User: The target is XisI from Cyanophyceae: MERLEYYRECIQKLLMEYSQGKTIDGEIDIEIIFDTQRDRYLLVNLGWNEHRRIYNCILHLEIKNGQIWIQRNQTDIKIAEKLVEIGIPKQDIILGLQPVYVREDTGFGVA
The starting antibody Fv is: VH: QVQLVQSGAEVRKPGASVKVSCKASGDISSNYAVSWVRQAPGQGLEWMGGIIPYLDIINYAQAFQGRVTITANESTSTAYMELSSLRSEDTAIYYCARLDQSLLSLDYWGAGTLVTVSS VL: DIQMTQSPSTLSASIGDRVTITCRASEGISDYLAWYQQKPGKAPKLLIYKADKLQSGAPSRFSGSGSGTDFTLTISSLQPDDFATYYCQQYTNGIFTFGGGTKLEIK

Computed backbone of the complex, before any changes:
């Protein structure tokens, strides 16, 4: 399997696995948004908590220049560690939710 | 502690197929990932492919693409490797080994299954 | 595919010697490298994972070092039980590759 095809498969399968853990509040769904042409992969909470509108992106991963960017992670899943465990090299994992000067000390890639 | 129990030795003619099983037992936790590695007599280790069942990810070495099929039955903690179009060069010991995803390595190995292909 | 070049292919040494075995990857593999020991008629055993981490139960005389492309396995004081064949192995992008092996023999 080509390297980027492997990355796409891993991202989609990891996010799908998480999405099966729907929240306890049955009025809130996880919407799955996969754009494999632009390599943008999102999970979005949508719904209502009584009178409160719930709308927020909980996971946003993307592939840019052959690297996996973690742009947002509001879950308890350690996404970067999960990617390492299935063999994705640390230099190809970018902690986009951190400023560049922080990334230099993480052991992951610095784009 | 993990044990990997492999099926018994096999003898085949060239052109046939062989299917080897690998059953995991013991403290295997929720994730069971398996690789298949062969070793011809007097030769080194050669990775053939592996499976990460809970993500349904299967990877094959390029040299075996199209001849090897790796499957798993999660309910029985058993992995299978089938090698088709056998040749005499496929005579080897076939090991299964568990991928510990945290260690990025093969931490437990089966005892091996001898496959003999004689013309 | 990433090629793993292991050297030497055969090494003769005496009990008590300090021994080093090297492994080179054709591309950078970070620290995604393991070392295995194999005795005749037995399955390989994991010794070192993530380049420099000693596997539980492995003797402390074994150590690993390296990152990127160049890696070393060191035995600080060779014991009779250490005469075996050693393999390095990389794991990236879901693909494993083994080095050709180093047979360690009694001098």
């Amino acid at each position: 399997m080509e390297r980027l095809e492997y990355y796409r498969e891993c991202i989609q399968k990891l996010l799908m696995e998480y999405s099966q853990g729907k929240t306890i509040d049955g009025e809130i769904d996880i919407e799955i948004i996969f754009d494999t042409q632009r390599d943008r992969y999102l999970l979005v909470n949508l719904g209502w908590n009584e009178h409160r509108r719930i709308y927020n992106c909980i996971l946003h991963l993307e592939i840019k220049n052959g690297q996996i960017w973690i742009q947002r992670n509001q879950t308890d899943i350690k996404i970067a560690e999960k990617l390492v465990e299935i063999g994705i090299p640390k230099q190809d994992i970018i902690l986009g939710l951190q400023p560049v000067y922080v990334r230099e000390d993480t052991g992951f890639g610095v784009a | 502690q993990v044990q990997l129990v492999q099926s018994g030795a096999e003898v085949r003619k060239p052109g046939a197929s062989v299917k080897v099983s690998c059953k995991a037992s013991g403290d295997i936790s929720s994730n069971y990932a398996v690789s298949w590695v062969r070793q011809a007599p007097g030769q080194g280790l050669e990775w053939m492919g592996g499976i990460i069942p809970y993500l349904d990810i299967i990877n094959y070495a390029q040299a075996f693409q199209g001849r090897v099929t790796i499957t798993a039955n999660e309910s029985t903690s058993t992995a299978y490797m089938e090698l088709s179009s056998l040749r005499s060069e496929d005579t080897a010991i076939y090991y299964c080994a568990r991928l510990d995803q945290s260690l990025l390595s093969l931490d437990y190995w089966g005892a091996g299954t001898l496959v003999t292909v004689s013309s | 595919d990433i090629q793993m070049t292991q050297s030497p292919s055969t090494l003769s040494a005496s009990i008590g010697d300090r021994v080093t075995i090297t492994c080179r990857a054709s591309e950078g593999i970070s620290d995604y490298l393991a070392w295995y020991q194999q005795k005749p008629g037995k399955a390989p055993k994991l010794l070192i994972y993530k380049a420099d981490k000693l596997q539980s139960g492995a003797p402390s005389r074994f150590s690993g070092s390296g990152s990127g492309t160049d890696f070393t396995l060191t035995i600080s004081s060779l014991q009779p039980d250490d005469f075996a064949t050693y393999y390095c192995q990389q794991y990236t992008n879901g693909i494993f590759t083994f080095g050709g092996g180093t047979k360690l023999e009694i001098k």
Where do they meet?

Advisor: The heavy chain faces helical Cys10, Lys13, Leu14 and Val84 to Ile86. The light chain meets Arg3, Tyr7 and the stretch around the Gly87 to Pro89 loop. H: and L: mark antibody residues, numbered sequentially along each chain; unprefixed residues are the target's. Every structure and outcome here is computed, and none is measured.

User: Is L:Asn93→Tyr favourable for binding?

Advisor: Yes, it is predicted to be, and it becomes the reference. This CDR-L3 residue keeps its backbone hydrogen bond to Gly87. It trades a hydrogen bond to Tyr7 for one to Arg3 and now packs against Tyr7 and Pro89, so the ring probably fills the space better.

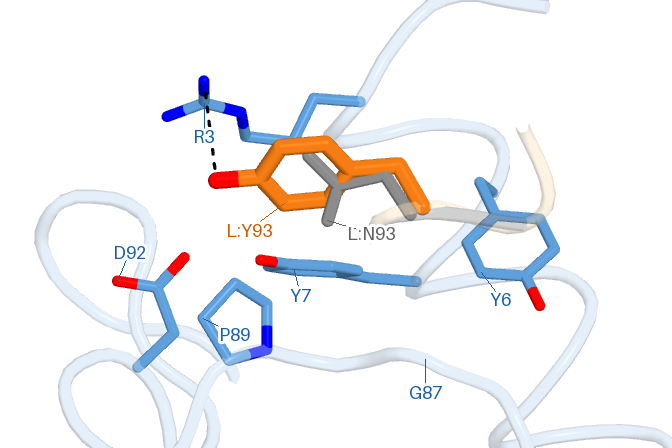
L:Asn93→Tyr near Arg3, Tyr7 and Pro89, with the old side chain gray, the new one orange and target residues blue. These views use one predicted model apiece and draw its polar contacts as dashes; the description keeps to bonds found in a majority of the models.

User: Indicate whether L:Tyr32→Glu raises, lowers or preserves binding.

Advisor: It lowers predicted binding, so the reference stands. In CDR-L1, tyrosine covers Val84 and Gly87 to Lys90, hydrogen-bonding to the backbone of Ile88 and Lys90. Glutamate only grazes this stretch, and its charge probably suits the largely nonpolar surface poorly.

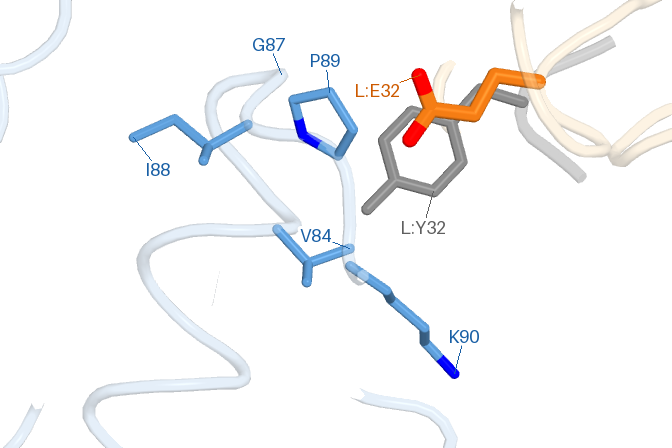
L:Tyr32→Glu beside Val84 and Gly87 to Lys90.

User: Would H:Ile57→Ser/L:Tyr91→Met/L:Tyr93→Gln leave binding unaffected?

Advisor: No, predicted binding drops sharply, and the design is discarded. H:Ile57 lies against Tyr6, Glu9, Cys10 and Lys13, while the tyrosines flank Gly87. The variant cannot be placed reliably, and no single edit can be blamed.

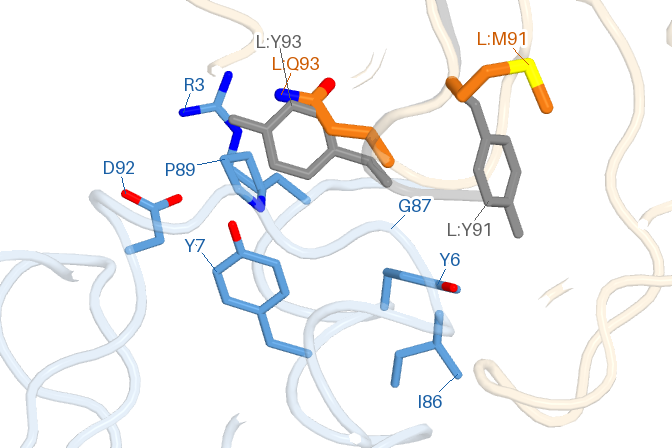
L:Tyr93→Gln and L:Tyr91→Met, overlaid on the earlier pose, near Tyr7, Ile86 and Gly87.

User: L:Tyr91→Phe: keep or toss?

Advisor: Keep it as the new reference; modelled binding improves. Both rings rest on Ile86 and Gly87. The hydroxyl has no target partner in the preceding reference, so removing it may avoid burying an unpaired polar group.

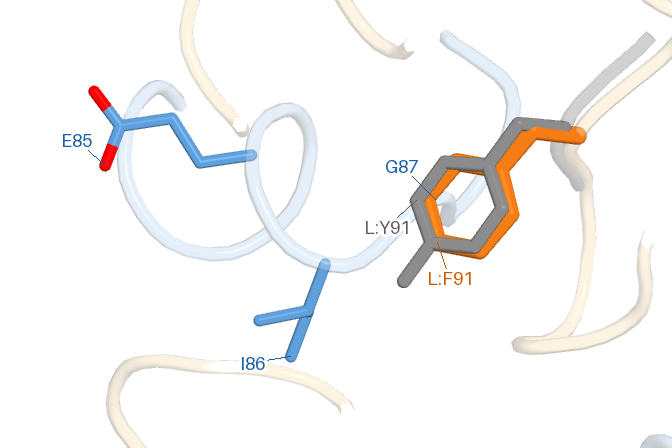
L:Tyr91→Phe beside Ile86 and Gly87.

User: Does H:Ser105→Gly/L:Ser30→Asp weaken or strengthen the association?

Advisor: It is predicted to strengthen it, and both edits carry forward. L:Ser30 merely brushes the target, whereas aspartate packs against Pro89 and Lys90 and hydrogen-bonds to the Lys90 backbone. H:105 makes no lasting contact either way, though its contribution cannot be separated.

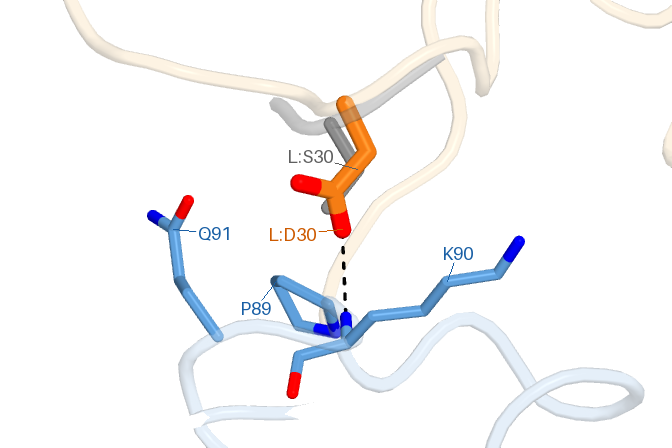
L:Ser30→Asp beside Pro89, Lys90 and Gln91.

User: Is H:Tyr54→Phe/H:Asn59→Ala/L:Asp30→Arg bad news?

Advisor: Yes, predicted binding suffers badly, and the reference stays. H:Tyr54 packs against Lys82 and Ile86, while H:Asn59 and L:Asp30 hydrogen-bond to the backbone of Met1 and Lys90, respectively. No dependable pose emerges. Arginine might repel Lys90, but the edits are confounded.

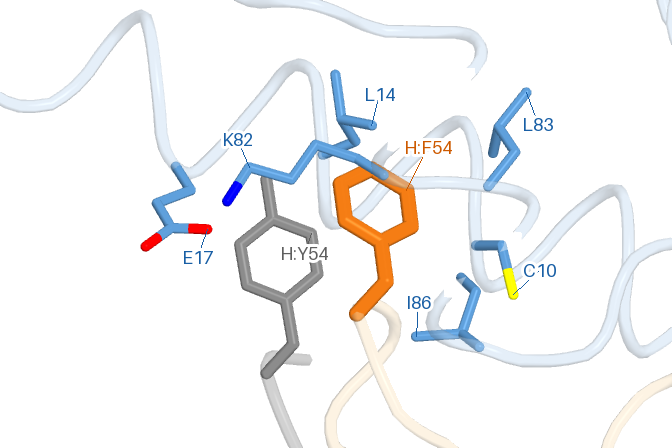
H:Tyr54→Phe, overlaid on the earlier pose, near Leu14, Lys82 and Ile86.

User: Is L:Asp30→Ser/L:Phe91→Val a favourable change?

Advisor: No, it is predicted to be highly unfavourable and is dropped. Serine gives up the Lys90 hydrogen bond and the packing there. Valine loses Ile86 and scarcely reaches Gly87. Both side chains seem too short.

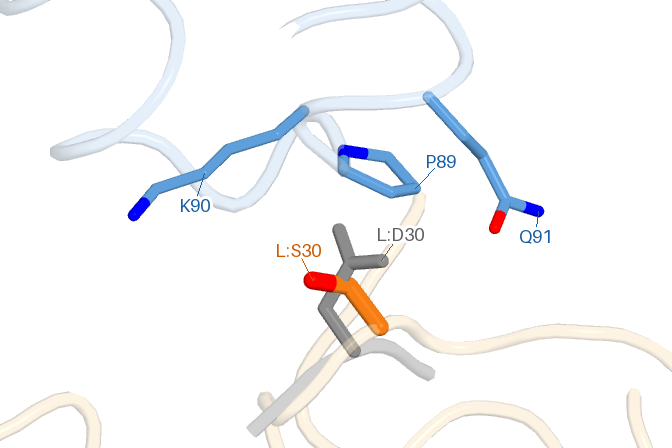
L:Asp30→Ser near Pro89, Lys90 and Gln91.

User: Does H:Tyr54→Phe/L:Tyr32→Lys/L:Ile95→Val raise, lower or preserve binding?

Advisor: It lowers computed binding greatly, leaving the reference unchanged. Lysine retains Val84 and Gly87 but loses Ile88 and Pro89. H:Phe54 adds Leu14 to its contacts, and L:Val95 loses a faint touch on Met1. Charge at L:32 is again a suspect, though not isolated here.

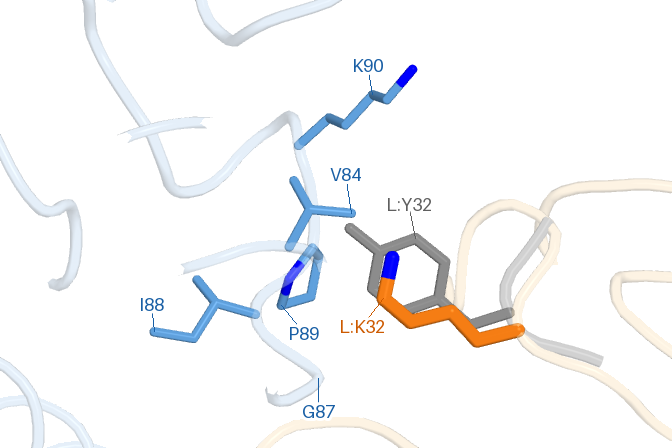
L:Tyr32→Lys beside Val84 and Gly87 to Lys90.

User: Is it true that H:Leu55→Trp leaves binding unaffected?

Advisor: No, modelled binding falls, so leucine stays. It fits against Cys10, Lys13 and Leu14. Tryptophan leaves Lys13 and reaches Lys82 and Ile86, while H:Ile52 and H:Tyr54 lose Ile86. Despite new polar contacts elsewhere, the bulky ring may displace its CDR-H2 neighbours.

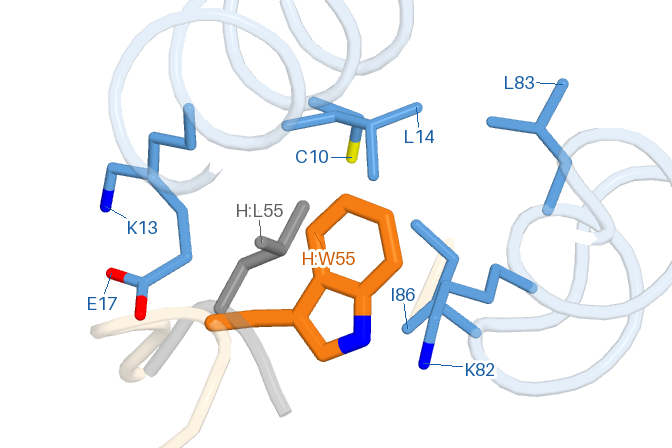
H:Leu55→Trp among Cys10, Leu14, Lys82 and Ile86.

User: Keep or toss H:Asp56→Asn/L:Tyr93→Asn?

Advisor: Toss; predicted binding worsens. H:56 only skims Lys13 in either form. L:Asn93 regains its Tyr7 hydrogen bond and keeps the Gly87 one, so the contacts explain little, but the result agrees with the earlier preference for tyrosine.

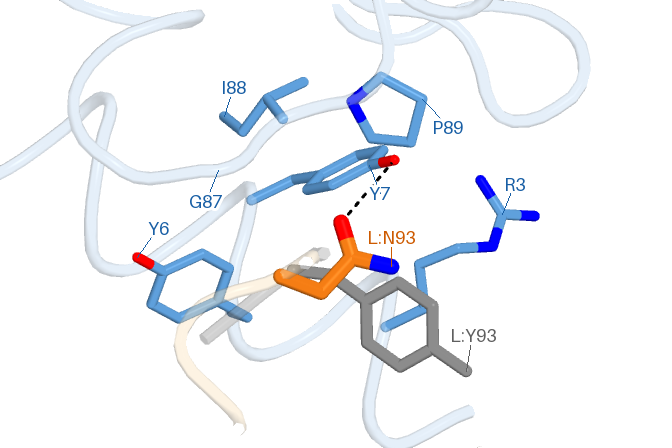
L:Tyr93→Asn near Arg3, Tyr7 and Gly87.

User: Does H:Gln101→Leu/H:Ser102→Gly/L:Tyr32→Met weaken or strengthen the association?

Advisor: It strengthens it in the prediction, giving a new reference. Methionine covers Val84 and Gly87 to Pro89 without tyrosine's hydrogen bond, suggesting that uncharged packing suffices. In CDR-H3, H:101 goes from packing on Glu85 to brushing Glu85 and Ile86, and H:102 stays clear. H:Tyr54 also gains a backbone hydrogen bond to Lys13. The edits share the credit.

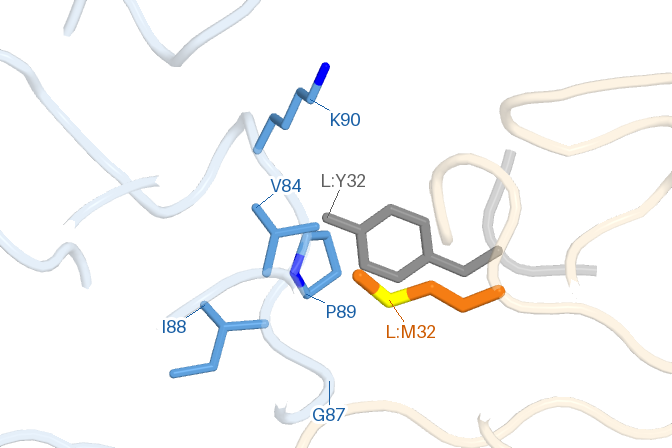
L:Tyr32→Met beside Val84 and Gly87 to Lys90.

User: Is L:Thr92→Phe bad news for binding?

Advisor: Yes, a large loss is predicted, so threonine stays. Both residues pack against Pro89, but H:Tyr54 loses Lys13 and Ile86. The larger ring may shift the whole Fv.

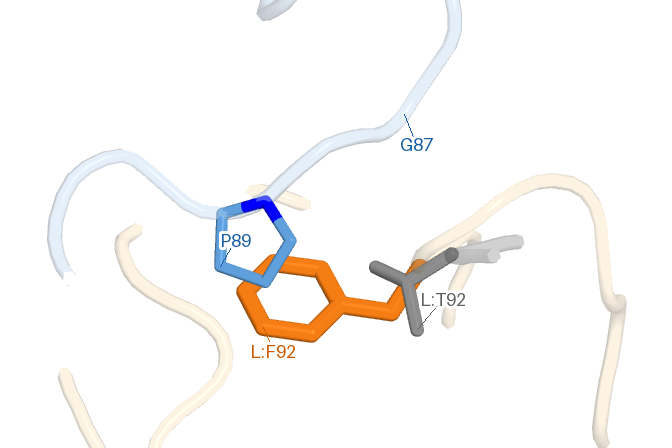
L:Thr92→Phe beside Gly87 and Pro89.

User: Is H:Asn31→Asp/H:Ile58→Thr/H:Asp100→Lys favourable?

Advisor: No, it is modelled as unfavourable, and the reference holds. None of these positions steadily contacts the target, though H:Thr58 now brushes Met1. H:Tyr54 loses its hydrogen bonds to Lys13 and Glu17, suggesting an indirect effect.

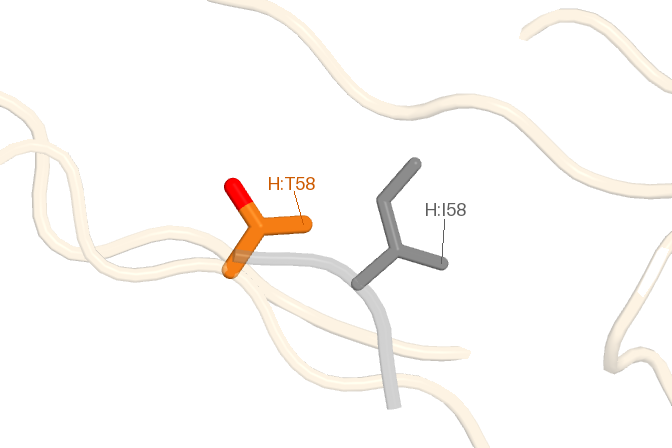
H:Ile58→Thr, with no target residue near enough to draw.

User: Indicate whether H:Leu55→Thr/L:Tyr93→Phe raises, lowers or preserves binding.

Advisor: It lowers predicted binding steeply and is set aside. Threonine makes a backbone hydrogen bond to Lys13 but forfeits leucine's packing on Tyr6, Cys10 and Lys13. Phenylalanine packs like tyrosine but lacks the hydrogen bond to Asp92 seen in the reference. Either loss could matter.

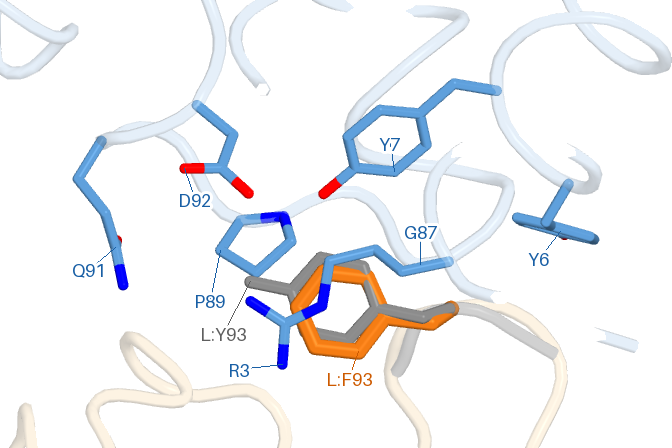
L:Tyr93→Phe near Arg3, Tyr7, Pro89 and Asp92.

User: Would H:Ile58→Thr alone leave binding unaffected?

Advisor: Yes, predicted binding is essentially unchanged, and the reference remains. Threonine adds only a glancing contact with Met1. The earlier loss therefore probably involves H:Asn31→Asp, H:Asp100→Lys or both.

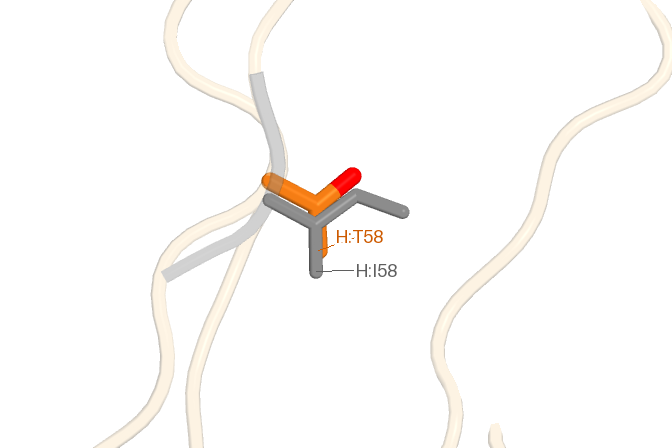
H:Ile58→Thr, with no target residue within drawing range.

User: Which design is best overall?

Advisor: The one carrying H:Gln101→Leu/H:Ser102→Gly/H:Ser105→Gly/L:Ser30→Asp/L:Tyr32→Met/L:Tyr91→Phe/L:Asn93→Tyr. It has a confidently modelled interface and is predicted to bind far better than the start: VH: QVQLVQSGAEVRKPGASVKVSCKASGDISSNYAVSWVRQAPGQGLEWMGGIIPYLDIINYAQAFQGRVTITANESTSTAYMELSSLRSEDTAIYYCARLDLGLLGLDYWGAGTLVTVSS VL: DIQMTQSPSTLSASIGDRVTITCRASEGIDDMLAWYQQKPGKAPKLLIYKADKLQSGAPSRFSGSGSGTDFTLTISSLQPDDFATYYCQQFTYGIFTFGGGTKLEIK

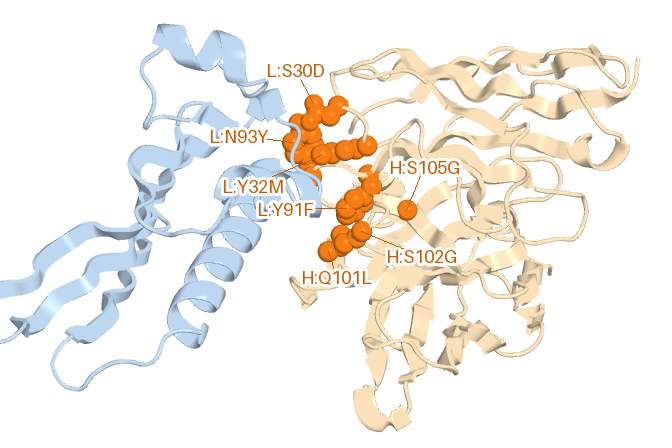
The final complex, with the target pale blue, the binder pale orange and side chains changed from the start as orange spheres.

User: What does this target want from a binder?

Advisor: The predictions favour enclosing the Gly87 to Pro89 loop with the light chain. That means tyrosine at L:93, an uncharged packing residue such as methionine at L:32, and a modest side chain at L:92. Phenylalanine is preferred at L:91, although it is not a firm contact in the final model. Aspartate at L:30 appears to suit the Lys90 backbone.

Along the helix from Tyr6 to Glu17, the predictions favour retaining H:Tyr54, with its hydrogen bonds, and the medium-sized hydrophobic H:Leu55 and H:Ile57. They argue against charge at L:32 and large rings at H:55 or L:92. Shrinking H:55, H:57 or L:91 also looks risky, though that evidence comes only from combined edits.